# A helical minibinder against a RelE/StbE family toxin

An arginine on one of the target's helices meets four side chains of the starting binder, two of them glutamates. Beside it lie a second arginine and a largely nonpolar patch. The target is a bacterial addiction module toxin of the RelE/StbE family, and the 94-residue minibinder faces it with helices 2 and 4.

Target sequence: MASYHLKIKPSARRELRKLPPPVIARLTTIIEGLKENPYPQGAKKMAGVQETWRIREGDYRIVYRILGNILTIEIIRIGHRREV

Starting binder: EKEKKEEELEKLAKEAFEAIDKGASNSEVEEIIEKAMTKLSAKQLKKFAKRLRKRAPGSKHRRSIINTFILAFDIAAEAKEEKKEEEEEEEEEE

All structures and binding outcomes here are computed, not measured. Each step makes replacements in the binder and is compared with the parent sequence, the best design up to that point.

## Helix 4 and the target's arginines

Step 1 is L71I/A79L. Binder L71 rests on target I8 and T28, and A79 on target R17, the arginine described above. There is reason to expect weaker binding. I71 keeps T28 but loses I8, while L79 still meets R17. Branching nearer the backbone may shorten the reach of position 71, though L79 could also contribute.

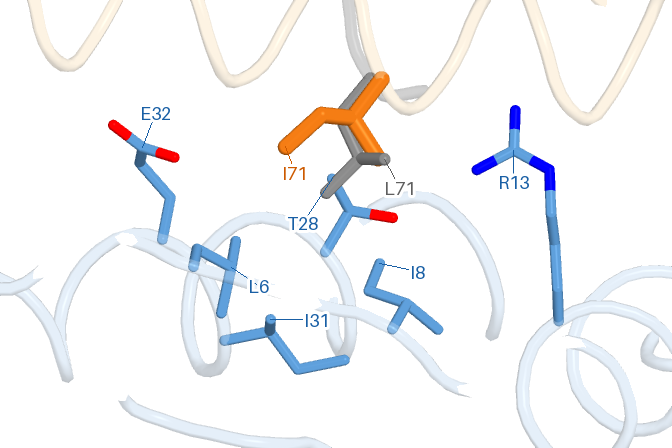
L71I near target I8 and T28, with the old side chain gray, the new one orange and target residues blue. The close-ups each come from a single predicted structure, whose polar contacts are dashed; a bond that most other predictions lack is treated as absent in the text.

Step 2 is K60R/I75F/E78W. K60 grazes target M1, S3 and E36, I75 lies against R13, L16, R17 and I24, and E78 forms salt bridges with R13 and R17. The replacements are predicted to weaken binding greatly. No reliable pose emerges, but two aromatic rings plausibly crowd the site while removing a complementary charge.

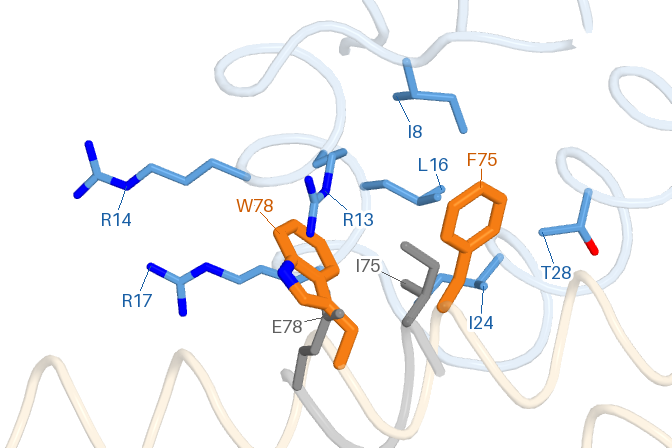
I75F/E78W beside target R13, L16, R17 and I24.

Step 3, L71H/E78Q/A79Y, alters the contact with target I8 and T28, the bridges to both arginines and the small side chain against R17. The modelled binder falls far short of the parent sequence. Its placement is again uncertain. Added polarity at 71, lost charge at 78 and bulk at 79 are all possible causes.

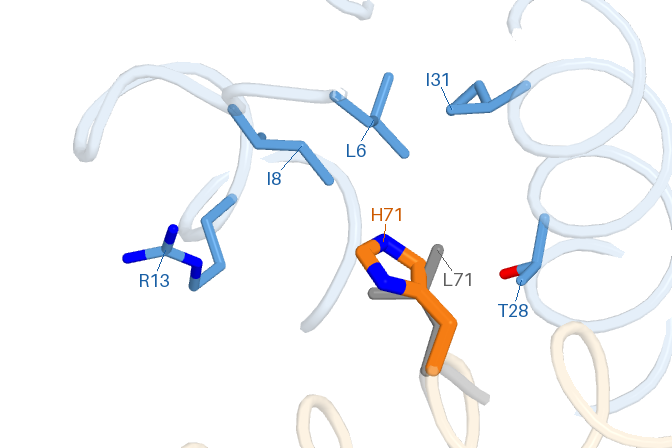
L71H near target I8 and T28.

## Helix 2 and the adjoining face of helix 4

In step 4, N26L/I33M, the original asparagine brushes target T29 and the isoleucine sits on A25. Predicted engagement is comparable to that of the parent sequence, which is retained. L26 settles against T29, M33 keeps A25, and binder M37 now reaches A25 too. The extra nonpolar contact apparently adds little.

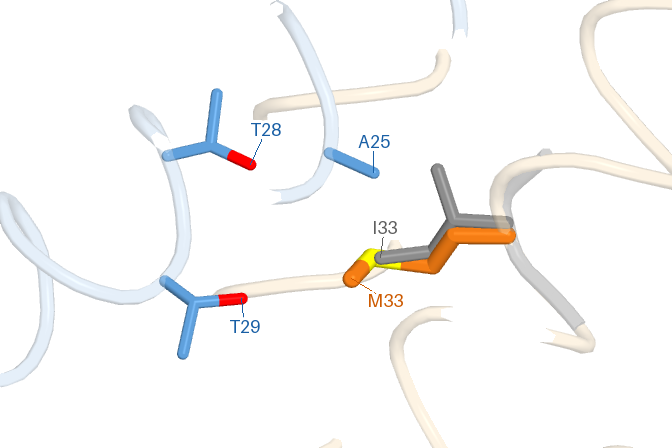
I33M beside target A25, T28 and T29.

Step 5 is E34K/A72R, where E34 contacts target P22 and A72 contacts T28. By the model's reckoning, this variant is a much weaker binder. It has no dependable pose. Arginine may not fit the space alanine occupies, and both replacements add positive charge toward an arginine-rich surface.

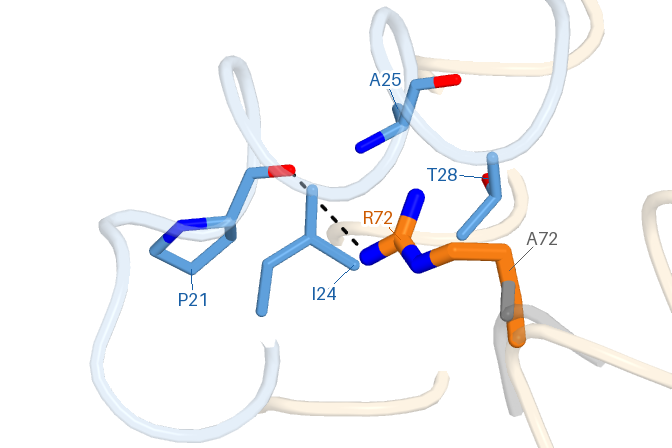
A72R near target I24, A25 and T28.

Step 6 is E34T/M37I/E94Q. E34 lies on target P22, M37 on P21 and I24, and the terminal E94 has no steady partner. The computed result is an improvement, and this design becomes the parent sequence. T34 covers both prolines and I37 keeps P21 and I24, although binder I75 loses target R13. Compact, branched side chains may suit the proline rings, but no replacement is tested alone.

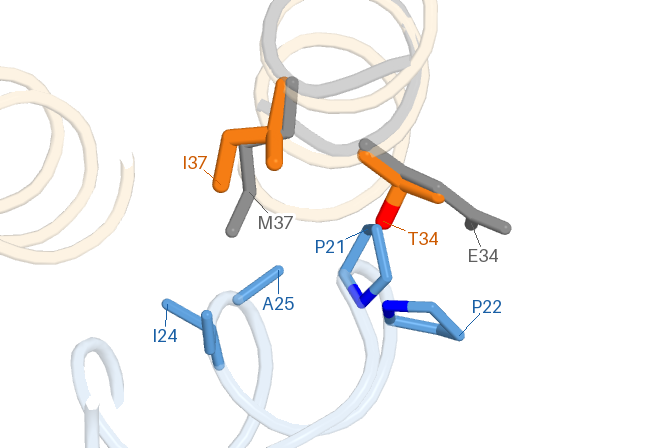
E34T/M37I beside target P21, P22 and I24.

Step 7 is E30S/A72P/E78M. E30 spans target A25, R26 and T29, hydrogen bonding to T29; A72 meets T28, and E78 pairs with both arginines. Much weaker binding is expected. S30 only skims A25, P72 stays on T28, and M78 touches R17 without a salt bridge. Binder K60 also loses target E36, T68 loses E32, and N67 loses its hydrogen bond to E32. Proline may distort helix 4, compounding the loss of charge.

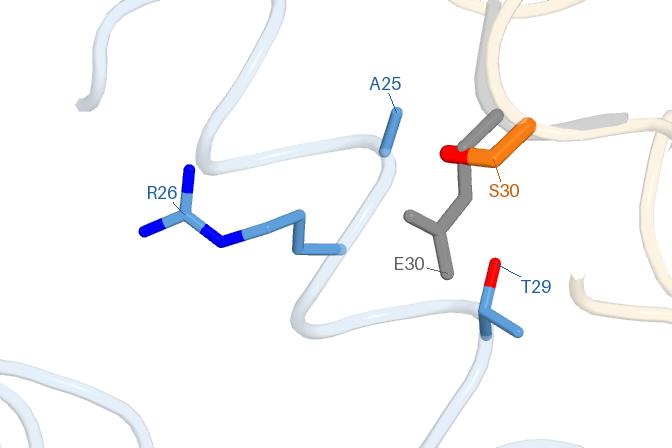
E30S facing target A25, R26 and T29.

## The periphery

Step 8, E1S/K84A, concerns two residues without steady target contacts. It is predicted to strengthen binding and is carried forward into the parent sequence. Neither new residue engages the target, so contacts do not explain the gain.

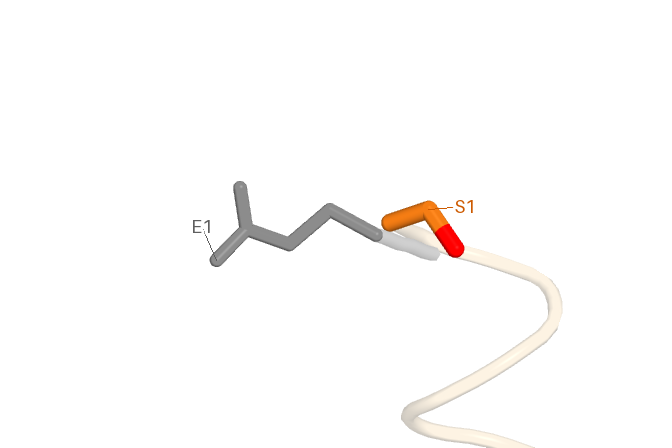
E1S, with no target residue close enough to be drawn.

Step 9 is S64R/E81A. S64 lightly touches target E32, and E81 has no regular partner. With these in place, the modelled binder matches the parent sequence and is not adopted. R64 only grazes E32 and G33, forming no salt bridge, and A81 remains free. An opposite charge nearby evidently does not guarantee a useful pair.

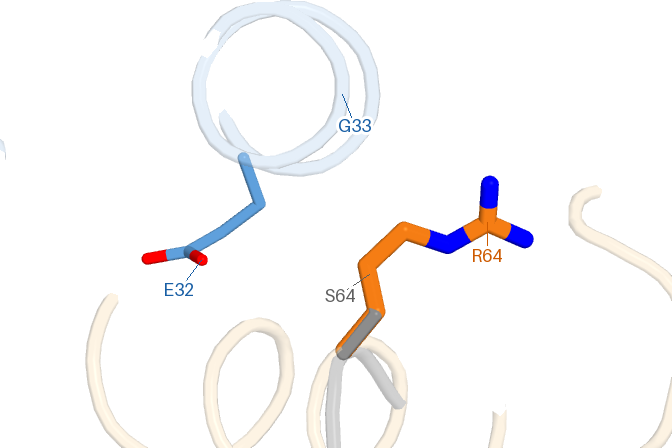
S64R near target E32 and G33.

Step 10 is E30I/T38S/E85A. In the current parent sequence, E30 adds a salt bridge with target R26 to its contacts with A25 and T29. T38 skims P21, and E85 has no steady contact. Predicted engagement is about the same, and the parent sequence stands. I30 covers the same three residues without polar bonds, while S38 and A85 behave like their predecessors. Coverage may matter more than charge at position 30.

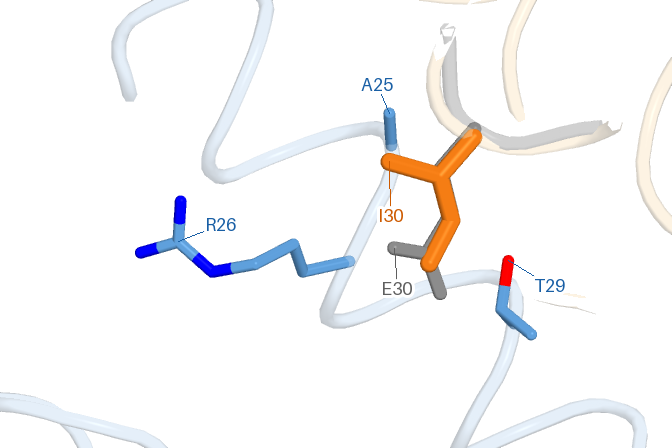
E30I against target A25, R26 and T29.

## The nonpolar center and its surroundings

Step 11 is I33L/I75W/A79D. I33 rests on target A25, I75 on L16 and R17, and A79 on R17. The model rates this variant a far weaker binder. L33 and D79 keep their partners, though D79 forms no salt bridge. W75 retains L16 and trades R17 for I8, T28 and I31. Meanwhile binder I37 loses target I24, L71 loses I8, and E78 stops packing against R17. The large ring probably displaces its neighbors.

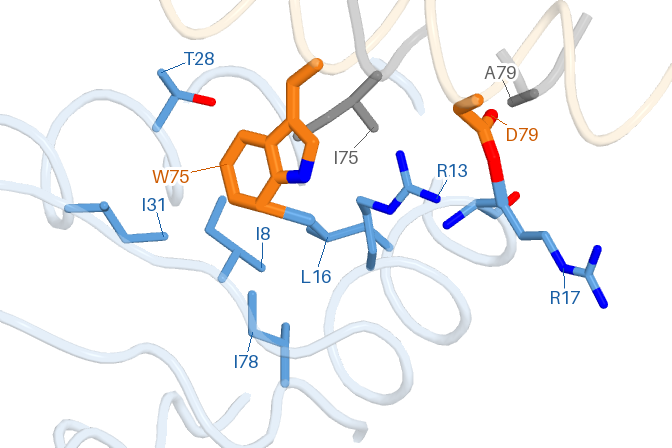
I75W/A79D among target I8, L16, R17, T28 and I31.

In step 12, I20V/N26S/D74S, I20 makes no lasting target contact, N26 now lies against target T29, and D74 grazes R13. The calculation returns no appreciable change, so the parent sequence stays. V20 remains out of contact, S26 only brushes T29, and S74 hydrogen bonds to R13. These small shifts may cancel or simply matter little.

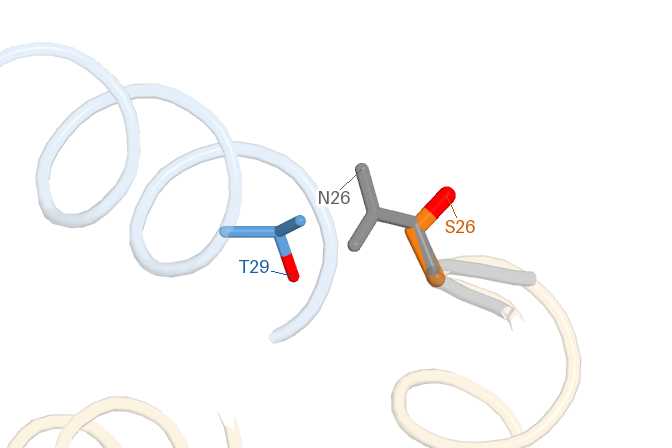
N26S beside target T29.

Step 13, K4R/E7R/E15Q, changes three helix 1 residues that lack steady target contacts. Binding is expected to be neither stronger nor weaker, and the replacements are dropped. The new residues also stay clear of the target, which may explain why the added positive charge is tolerated.

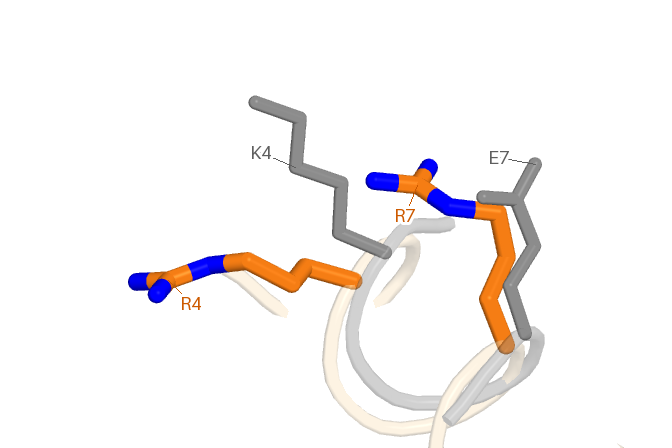
K4R/E7R, with no target residue near enough to be shown.

Step 14 is N26S/K50R/K83R. Of the original residues, only N26 engages the target, at T29. The replacements leave predicted binding as it is and are not kept. S26 again loosens that contact, and neither arginine finds a partner. With leucine and serine both tolerated, position 26 appears permissive.

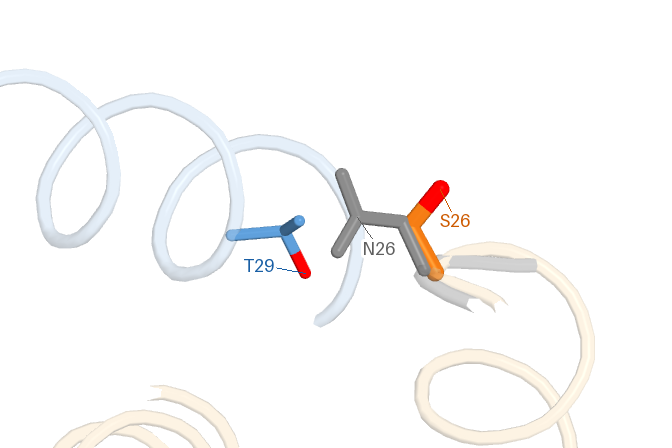
N26S and the neighboring target T29.

## The arginine-facing side of helix 4

Step 15 is S64V/L71Q/E78D. S64 skims target E32, L71 contacts I8 and T28, and E78 bridges R13 and R17. The modelled binder underperforms the parent sequence. V64 meets E36, and Q71 keeps T28 and hydrogen bonds to R13 but loses I8. D78 bridges only R13. Elsewhere, binder T68 gains target T28, I75 regains I24, and N67 loses E32. The new contacts seem not to compensate for a polar residue at 71 and a shorter acid at 78.

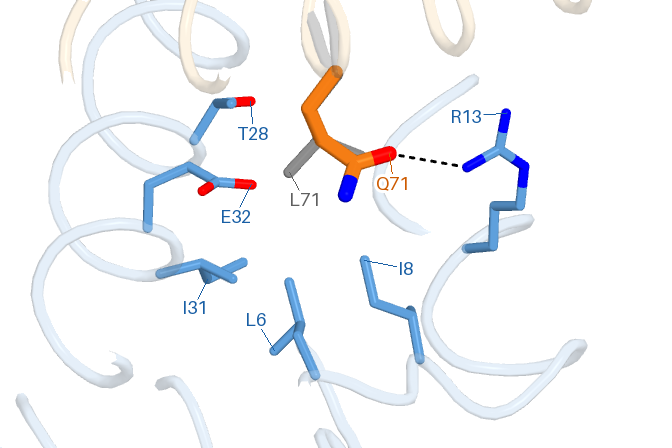
L71Q among target I8, R13 and T28.

Step 16, E78Q/A79V, replaces the doubly bridging glutamate and the alanine against target R17. Predicted engagement is reduced. Q78 still touches R17 and hydrogen bonds to it, but both salt bridges disappear. V79 stays on R17, and binder I75 regains target I24. Because glutamine preserves length, lost charge is a likely cause, although valine's bulk may share responsibility.

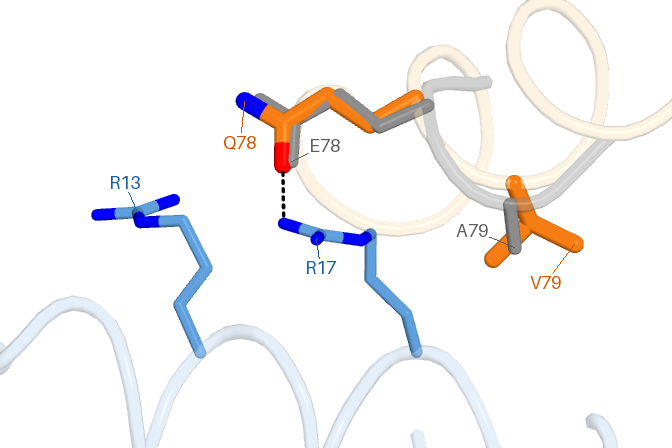
E78Q/A79V facing target R13 and R17.

Step 17 is D74M/E78A/A79F. D74 grazes target R13, E78 pairs with R13 and R17, and A79 meets R17. The model makes this a much weaker binder than the parent sequence. M74 has no steady contact, A78 scarcely reaches R17, and F79 lies against R17 and K18. The added aromatic contact apparently cannot substitute for the acids facing this basic surface.

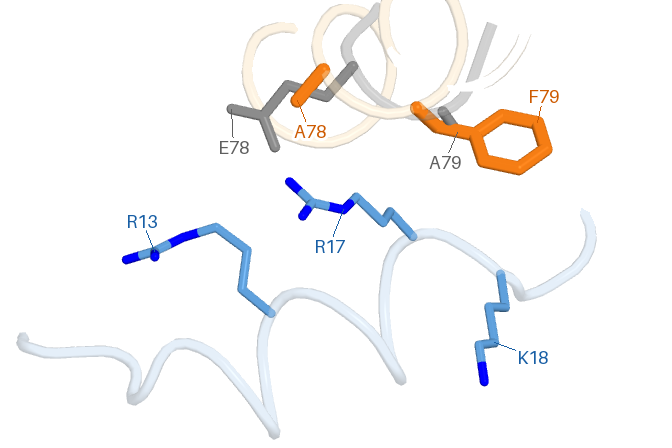
E78A/A79F beside target R13, R17 and K18.

## The complete interface

The best design comes from step 8 and carries E1S/E34T/M37I/K84A/E94Q. It is predicted to bind far better than the starting design, with a confidently modelled interface.

Final binder: SKEKKEEELEKLAKEAFEAIDKGASNSEVEEIITKAITKLSAKQLKKFAKRLRKRAPGSKHRRSIINTFILAFDIAAEAKEEKAEEEEEEEEEQ

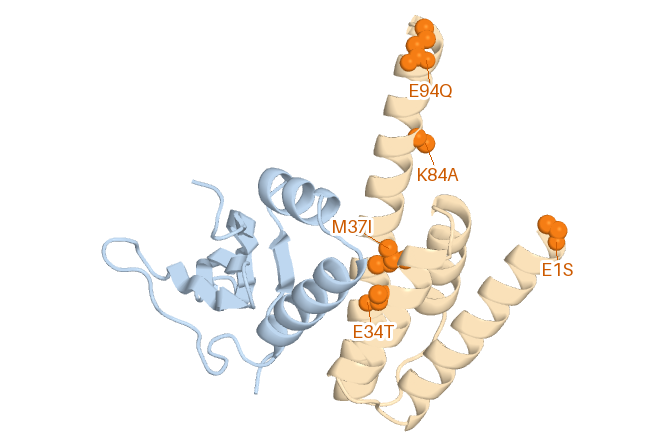
The final complex, with the target pale blue, the binder pale orange and side chains differing from the start as orange spheres.

The predictions favor acidic side chains facing the target's arginines: binder E78 bridges R13 and R17, and E82 also pairs with R17. Every variant altering E78 or its small neighbor A79 fares worse, though always with other replacements present. At the center, they favor aliphatic residues of moderate size, with L71 on target I8 and T28 and I75 on L16 and R17, alongside a small A72 against T28. Binder K60 pairs with target E36, and N67 and T68 rest on E32, although the latter two are never varied.

On helix 2, the preferred combination is compact T34 and I37 over target P21, P22 and I24, with a nonpolar residue at 33 on A25. Position 30 accepts glutamate or isoleucine across target A25, R26 and T29, and position 26 is tolerant. The predictions argue against aromatic residues at 75, 78 or 79, polar residues at 71, arginine or proline at 72, and shortening or neutralizing the glutamate at 78.